A tyrosine stood on one of the target's helices, amid glutamates and lysines, offering a binder both an aromatic face and a hydroxyl group. The target was a DUF4760 domain-containing protein from an unclassified Leptolyngbyaceae, possibly just one domain of it.

The target sequence: MKSEVTDILNFFEEMALAINSKLVDENTLRGFFRGIVLTHVEKFYPWIKRRREIANSEKVFQSITELYERWQNGDGKQI

The starting antibody Fv: VH: EVQLQQSGAELVKAGASVKLSCPASGLNSTLDYMHWVKQRPEQGLEWIGRIDLDEGLTKFDPKFQGKATITADTSSNTAYLQLSSLTSEDTAVYYCARQFITTIDYWGQGTTLTVSS VL: DIQMTQSSSSFSVSLGDRVTITCKATEDIRNRLAWYQQKPGSAPRLLISGASNLRTGVPSRFSGSGSGKDYTLSITSLQTEDVATYYCQQRYESPPTFGGGTKLEIK

Predicted structure:
Amino acid sequence: MKSEVTDILNFFEEMALAINSKLVDENTLRGFFRGIVLTHVEKFYPWIKRRREIANSEKVFQSITELYERWQNGDGKQI
Amino acid sequence: EVQLQQSGAELVKAGASVKLSCPASGLNSTLDYMHWVKQRPEQGLEWIGRIDLDEGLTKFDPKFQGKATITADTSSNTAYLQLSSLTSEDTAVYYCARQFITTIDYWGQGTTLTVSS
Amino acid sequence: DIQMTQSSSSFSVSLGDRVTITCKATEDIRNRLAWYQQKPGSAPRLLISGASNLRTGVPSRFSGSGSGKDYTLSITSLQTEDVATYYCQQRYESPPTFGGGTKLEIK
Repeated sequence: MKSEVTDILNFFEEMALAINSKLVDENTLRGFFRGIVLTHVEKFYPWIKRRREIANSEKVFQSITELYERWQNGDGKQI
Repeated sequence: EVQLQQSGAELVKAGASVKLSCPASGLNSTLDYMHWVKQRPEQGLEWIGRIDLDEGLTKFDPKFQGKATITADTSSNTAYLQLSSLTSEDTAVYYCARQFITTIDYWGQGTTLTVSS
Repeated sequence: DIQMTQSSSSFSVSLGDRVTITCKATEDIRNRLAWYQQKPGSAPRLLISGASNLRTGVPSRFSGSGSGKDYTLSITSLQTEDVATYYCQQRYESPPTFGGGTKLEIK
């Protein structure tokens, strides 16, 4: 099944929600996770698109894609 | 390098249909949507709809339901916009634009459609 | 649908000016806003995504800011090549609507 992909994406979504809600220090986490986030969102984006179509909602996995967009710029100097 | 080379200008009689094309190169179609945007003379930009270049699924602004049809040929990374029952209100420049993940980052040069009465 | 309003349709500006263009949404769009530049006869060009993320290759005199419903595009030290029409677009929900545009004109 694809439950492993869903579990990974749910973990990233919860992390992104915490970052976007200012519950954790974004600059520190960007230093550790930027490459991992960019890579995994790009790798699994076809799967994210399908989940959005099934749910008829652009908001599915919204937090991780918001974070992706923000972290795609710069080398860790942006915020 | 991404390139969107839109088809040439069209002059079409009212009541007819037209099909505009947007062949693309340099894409990763599994990550992309193609958008269509209308701009009437001296007017702003209007979003028509988009197509998932991998799955072929579409979404439209309700204003264009029944007017616009969007299709794609995934083997050639070409998107198409078909407009039906043309009127003078359809006279505009039509842009295709590539979305990569979250961002619309490349635009075609636009195709001018003129609808004669 | 979320409506996007750019309250000024045009500005008369001078070279070297600081210019601020505003865009207001009818709902919170959570910084999911893009800014585009369009010169006459040309396609739009992406300047800023995610309200404040400057696209590679765009001059640093451009910046974006704002949150919630209210967003701005700023140009410091206006150059001749910056004379254009500027559009915002919300990308928070479908249909991803555009603002009406703000045209910069030289005095």

All structures and changes in binding described here were predicted, and none was measured. Antibody residues are labelled heavy or light and numbered sequentially along each chain; unlabelled residues, like that tyrosine, Tyr45, are the target's. Each mutant was built on the incumbent, the best design so far, and compared with it.

## Heavy I101D/light S49N

Heavy Ile101, in CDR-H3, packed against Glu42, Tyr45 and Tyr68, its backbone hydrogen-bonded to Tyr45. Light Ser49, in the framework, grazed Glu69. Given I101D/S49N, the mutant was expected to fall far short of the incumbent in binding. No reliable pose emerged. Burying a carboxylate among tyrosines and beside a glutamate was probably costly, though either substitution could have contributed.

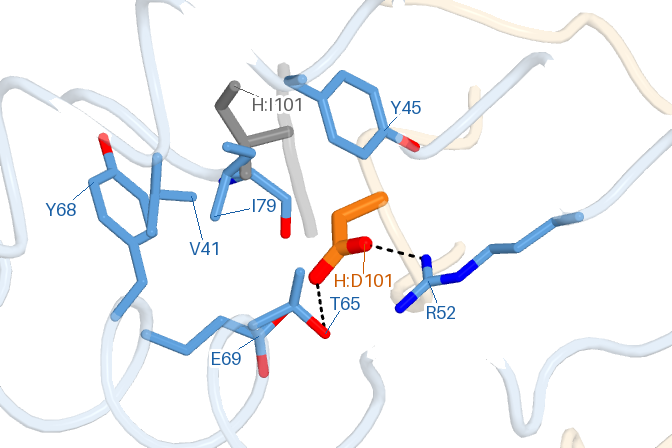
Heavy I101D near Tyr45 and Tyr68, with the old side chain gray, the new one orange and target residues blue. Throughout, dashed lines are the polar contacts of just the one model drawn; only those that persist from model to model count as bonds in the text.

## Light N53F

Light Asn53, in CDR-L2, brushed Glu69, Arg70 and Asn73. The predicted affinity conferred by N53F roughly equalled the incumbent's. The ring packed against those same residues, but covering such polar surface apparently earned little.

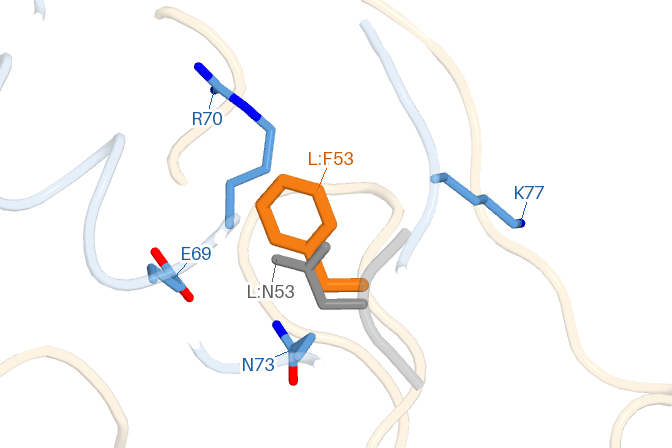
Light N53F with Glu69, Arg70 and Asn73.

## Heavy I101L/light G50S

Heavy Ile101 lay against Glu42 and both tyrosines, while the backbone of light Gly50 hydrogen-bonded to Glu69. For modelled binding, I101L/G50S was harmful. Leucine kept the tyrosines but lost Glu42, although the serine and heavy Thr102 both bonded to Glu69. Isoleucine's branching may have fitted better, but the serine's share was unresolved.

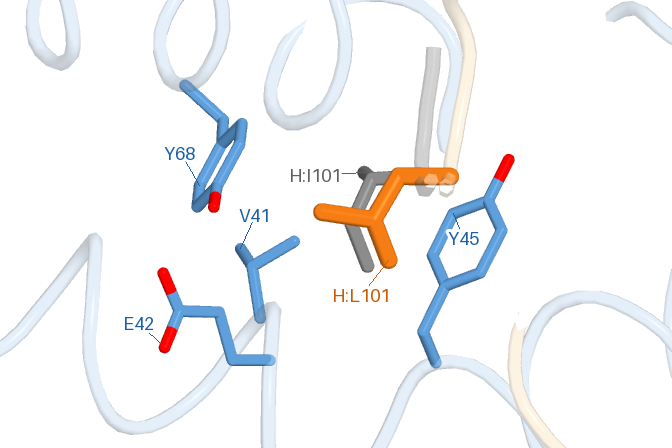
Heavy I101L with Glu42, Tyr45 and Tyr68.

## Heavy L57I/Q99R

Heavy Leu57, in CDR-H2, rested on Glu53, and heavy Gln99, in CDR-H3, skimmed Tyr45. The L57I/Q99R mutant's predicted affinity increased, and it became the incumbent. The new side chains made much the same contacts. Elsewhere, heavy Tyr33 settled on Tyr45, heavy Thr103 bonded to Glu69 and the light Leu54 backbone to Asn73, while light Gly50 released Glu69. The benefit may therefore have been indirect.

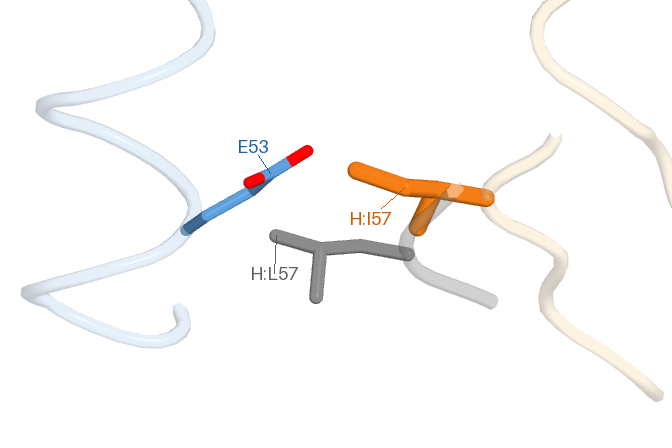
Heavy L57I beside Glu53.

## Light S49E/Y92H

Light Ser49 now packed on Glu69, and light Tyr92, in CDR-L3, lay against Lys59 and hydrogen-bonded to it. With S49E/Y92H, binding was expected to fall short of the incumbent's. The new glutamate crowded the like-charged Glu69, which lost its bond to heavy Thr103, and histidine scarcely reached Lys59. Repulsion and lost packing were both plausible causes.

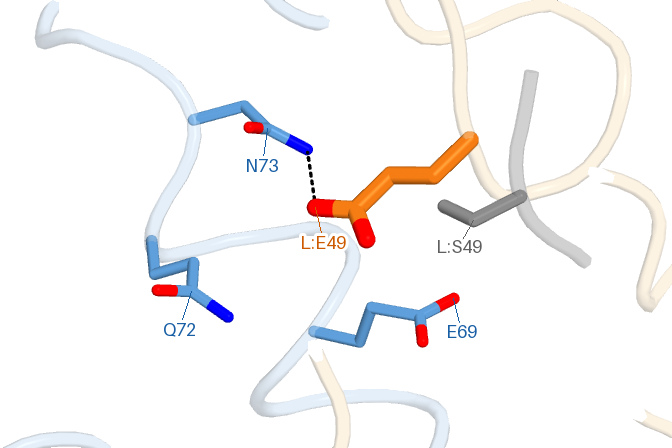
Light S49E with Glu69, Gln72 and Asn73.

## Light R32N

Light Arg32, in CDR-L1, hydrogen-bonded to Gln62 and formed a salt bridge with Glu66. The computed affinity conferred by R32N about matched the incumbent's, so arginine stayed. Asparagine hydrogen-bonded to Glu66, while light Arg30 took over the salt bridge and a bond to Gln62, probably compensating.

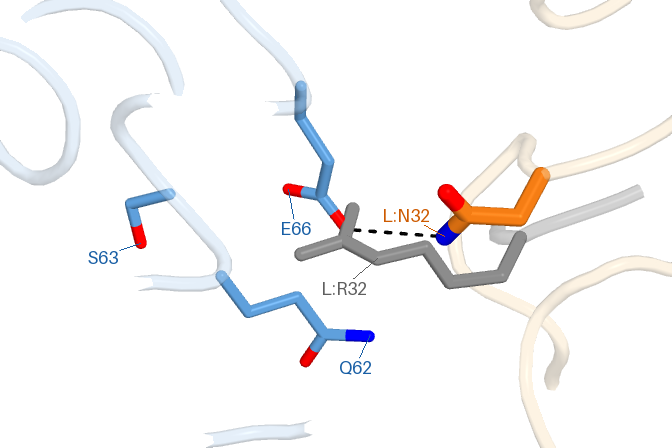
Light R32N with Gln62 and Glu66.

## Heavy L31F/F100P

Heavy Leu31, in CDR-H1, covered Glu42, Tyr45 and Pro46; heavy Phe100 only grazed Glu42 and Tyr68. For predicted binding, L31F/F100P was very harmful. The pose shifted, with the new phenylalanine packing only on Pro46 and proline making no lasting contact. Heavy Ile101 lost its backbone bond to Tyr45. Proline may have distorted CDR-H3, though the bulkier ring could also have displaced the antibody.

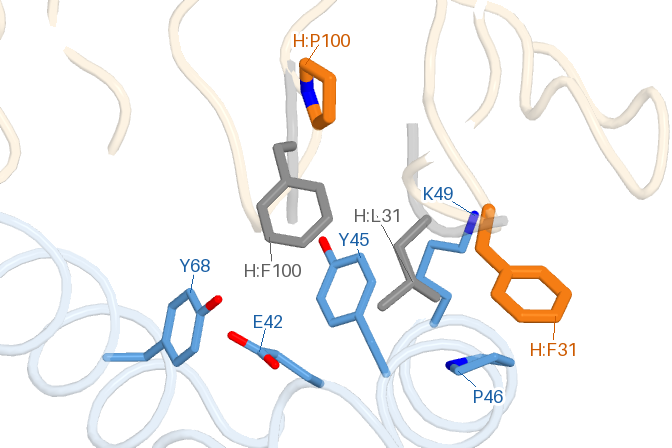
Heavy L31F/F100P with Glu42, Tyr45, Pro46 and Tyr68.

## Heavy T102V/light R55Q

Heavy Thr102 packed on Thr65 and Glu69. Light Arg55, in CDR-L2, lay against Asn73 and hydrogen-bonded to Gln72 and the Glu69 backbone. The T102V/R55Q mutant's modelled affinity decreased. Valine preserved the packing, but glutamine hardly touched Asn73, and light Thr56 lost its bonds there. That made the missing arginine the likelier cause.

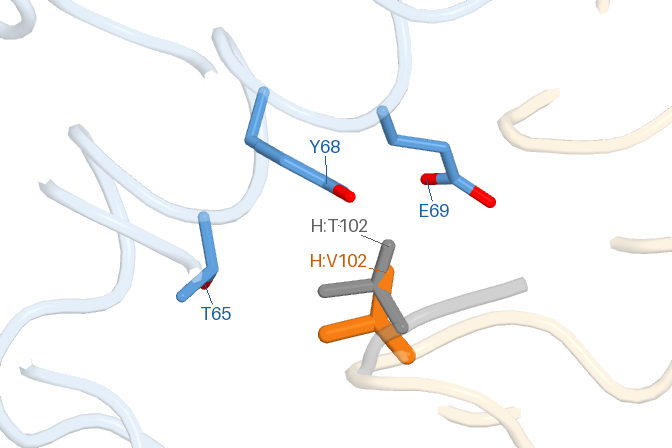
Heavy T102V with Thr65, Tyr68 and Glu69.

## Light R32K/S49R

Light Arg32 engaged Gln62 and Glu66, and light Ser49 sat against Glu69. Given R32K/S49R, the mutant was expected to bind far less well than the incumbent. Lysine retained the salt bridge but lost Gln62. The new arginine reached Gln72 and Asn73, while light Arg55 lost its hold on that patch. Since position 32 had tolerated asparagine, competition between the arginines seemed the better explanation.

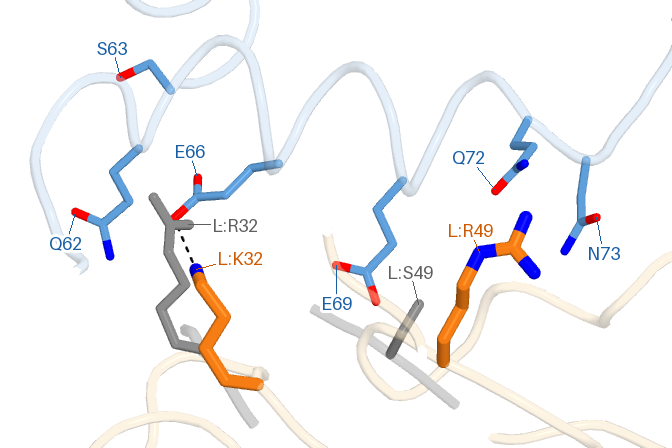
Light R32K/S49R with Gln62, Glu66, Gln72 and Asn73.

## Light R55S/T56W

Light Arg55 held Glu69, Gln72 and Asn73, and light Thr56 hydrogen-bonded to Asn73 and the Gly74 backbone. The predicted affinity conferred by R55S/T56W trailed the incumbent's. Serine made no stable contact, and tryptophan merely brushed Gln78. Bulk apparently could not replace the hydrogen bonds around the helix end.

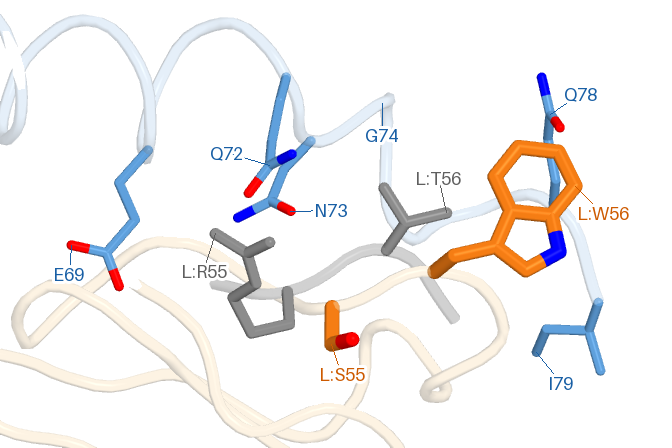
Light R55S/T56W with Gln72, Asn73, Gly74 and Gln78.

## Heavy F100H

Heavy Phe100 made only glancing contact with Glu42 and Tyr68. For computed binding, F100H was beneficial, and this mutant became the incumbent. Histidine both packed against Tyr68 and hydrogen-bonded to it. Heavy Arg99 also gained a salt bridge with Glu58, heavy Ile101 reached Thr65, and light Tyr92 reached Gln62. A smaller ring with polar nitrogens probably suited the tyrosine better.

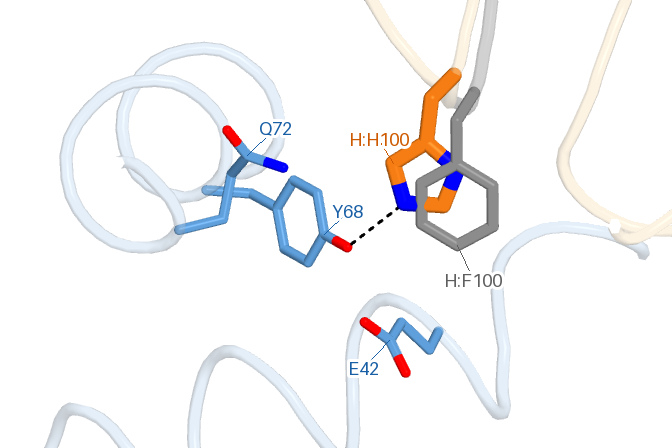
Heavy F100H with Glu42, Tyr68 and Gln72.

## Heavy I57K/light N53H

Heavy Ile57 rested on Glu53, while light Asn53 packed on Arg70 and bonded to Asn73. The I57K/N53H mutant's predicted affinity was essentially maintained, and the incumbent stayed. Lysine added a salt bridge with Glu53; histidine kept Arg70 but dropped Asn73. These effects may have cancelled, or both positions may simply have been permissive.

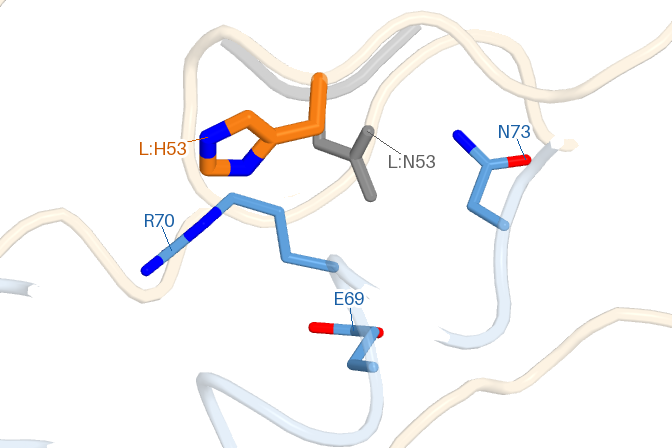
Light N53H with Glu69, Arg70 and Asn73.

## Heavy I101D/light G50D

Heavy Ile101 now nestled among Tyr45, Thr65 and Tyr68, and light Gly50 just touched Glu69. With I101D/G50D, binding was expected to fall far below the incumbent's. The complex could not be modelled with confidence. Both substitutions brought negative charge toward an acidic surface, and one also removed central hydrophobic packing.

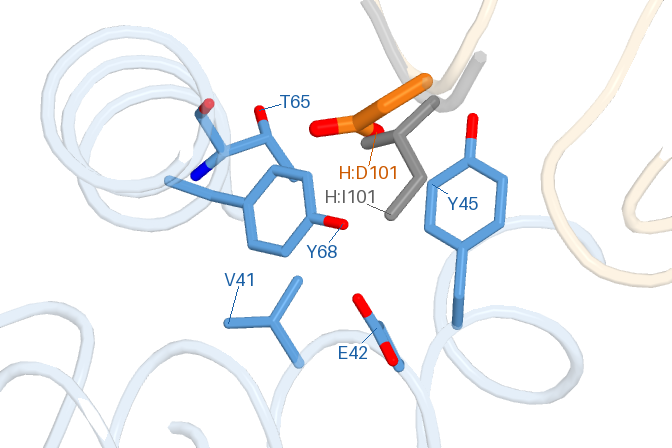
Heavy I101D, laid onto the earlier design's pose, with Glu42, Tyr45, Thr65 and Tyr68.

## Heavy Y33R/E55L

Heavy Tyr33 packed on Tyr45 and Lys49, and heavy Glu55 formed a salt bridge with the target's Arg50. The modelled affinity conferred by Y33R/E55L trailed the incumbent's badly. The new arginine paired with Glu58, leucine found no steady partner, and heavy His100 lost its bond to Tyr68. One new ion pair apparently could not repay the loss of both aromatic packing and the old bridge.

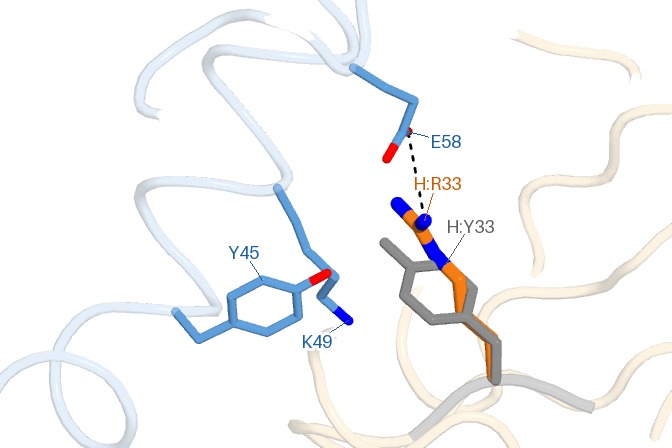
Heavy Y33R with Tyr45, Lys49 and Glu58.

## Heavy I101R/light R32T

Heavy Ile101 occupied its niche between the tyrosines, and light Arg32 held Gln62 and Glu66. For predicted binding, I101R/R32T was severely harmful. No trustworthy pose was found. Given the earlier tolerance at light position 32, suspicion fell on the long, charged side chain at heavy position 101, despite the glutamates nearby.

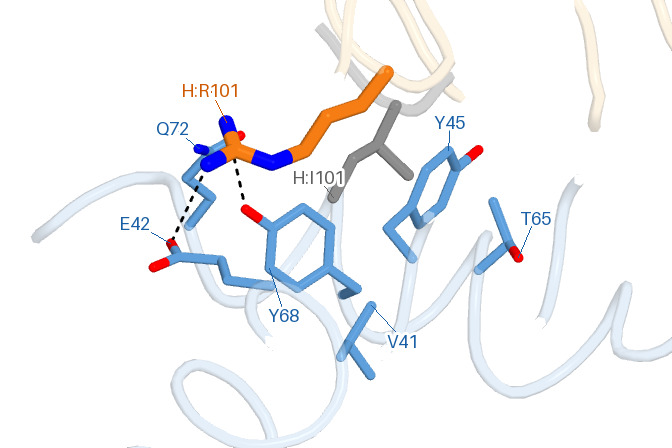
Heavy I101R with Glu42, Tyr45, Thr65 and Tyr68.

## Heavy L31Q/light R55L

Heavy Leu31 packed on Glu42 and Tyr45, and light Arg55 bonded to Gln72 and the Glu69 backbone. The L31Q/R55L mutant's computed affinity decreased. Glutamine kept Tyr45 and bonded to the Glu42 backbone, whereas leucine only skimmed Asn73. Bonds from heavy His100 and heavy Thr103 also disappeared. Losing the arginine was again a likely cause, though it was never replaced alone.

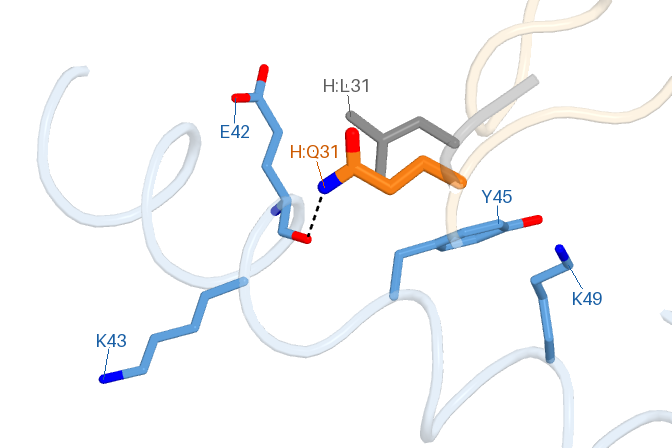
Heavy L31Q with Glu42, Tyr45 and Lys49.

## Heavy I101F

Heavy Ile101 touched Tyr45, Thr65 and Tyr68. Given I101F, the mutant was expected to fall far short of the incumbent in binding. Phenylalanine kept those contacts and added Glu42 and Glu69, but heavy Leu31, Tyr33 and Asp52 lost packing on Glu42, Tyr45 and Lys49, respectively. The ring probably wedged the neighbouring loops away, so touching more residues did not mean fitting better.

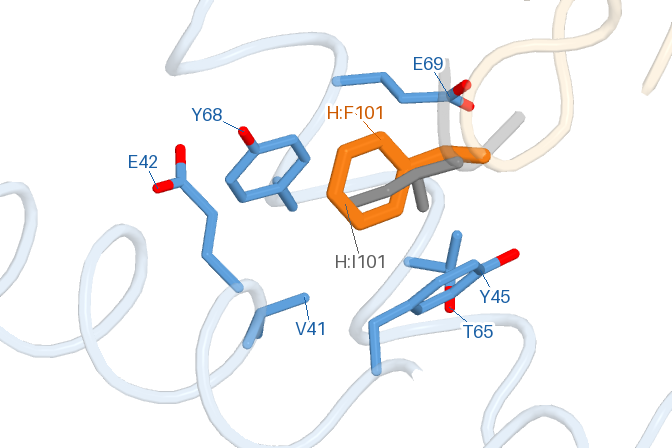
Heavy I101F with Glu42, Tyr45, Thr65, Tyr68 and Glu69.

## Heavy M34I/T102V

Heavy Met34, in CDR-H1, had no steady target contact, while heavy Thr102 packed on Thr65 and hydrogen-bonded to Glu69. The predicted affinity conferred by M34I/T102V exceeded the incumbent's, and both substitutions were kept. The new isoleucine stayed off the target, and valine packed on Thr65 and Glu69. Heavy Tyr33 gained a hydrogen bond to Tyr45, and heavy Ile101 regained Glu42. Position 34 may have adjusted its loop from within. Valine had also appeared in a weaker mutant, so neither substitution could claim the credit alone.

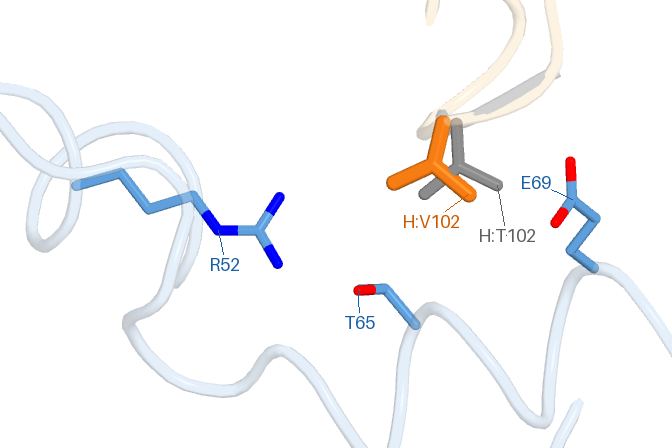
Heavy T102V with Arg52, Thr65 and Glu69.

## What the target asked of a binder

The best design carried heavy M34I/L57I/Q99R/F100H/T102V and an unchanged light chain. It had a confidently modelled interface and was predicted to bind far better than the start.

Its sequence: VH: EVQLQQSGAELVKAGASVKLSCPASGLNSTLDYIHWVKQRPEQGLEWIGRIDLDEGITKFDPKFQGKATITADTSSNTAYLQLSSLTSEDTAVYYCARRHIVTIDYWGQGTTLTVSS VL: DIQMTQSSSSFSVSLGDRVTITCKATEDIRNRLAWYQQKPGSAPRLLISGASNLRTGVPSRFSGSGSGKDYTLSITSLQTEDVATYYCQQRYESPPTFGGGTKLEIK

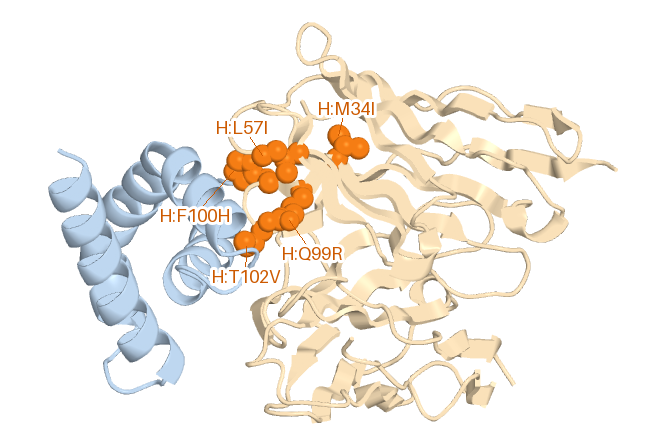
The final complex, with the target pale blue, the binder pale orange and the side chains that differ from the start as orange spheres.

The predictions favored a snug hydrophobic centre with polar contacts around it. At heavy position 101 they preferred isoleucine, fitted among Glu42, Tyr45, Thr65 and Tyr68. Beside it, they favored a hydrogen-bonding ring, heavy His100, against Tyr68, and accepted a small branched side chain at heavy position 102. Heavy Leu31 and Tyr33 completed the packing on Tyr45.

Further out, the favored design met Lys49 and Arg50 with the acidic heavy Asp52, Asp54 and Glu55, and met Glu58 with heavy Arg50 and Arg99. Light Arg55 and Thr56 supplied hydrogen bonds around Glu69 and Asn73, and light Tyr92 packed on Lys59. Light position 53 was forgiving, as was asparagine at light position 32.

The predictions argued against charge or extra bulk at heavy position 101. Less directly, since these changes came in pairs, they also disfavored proline at heavy position 100, acidic side chains facing Glu69, and replacing or crowding light Arg55.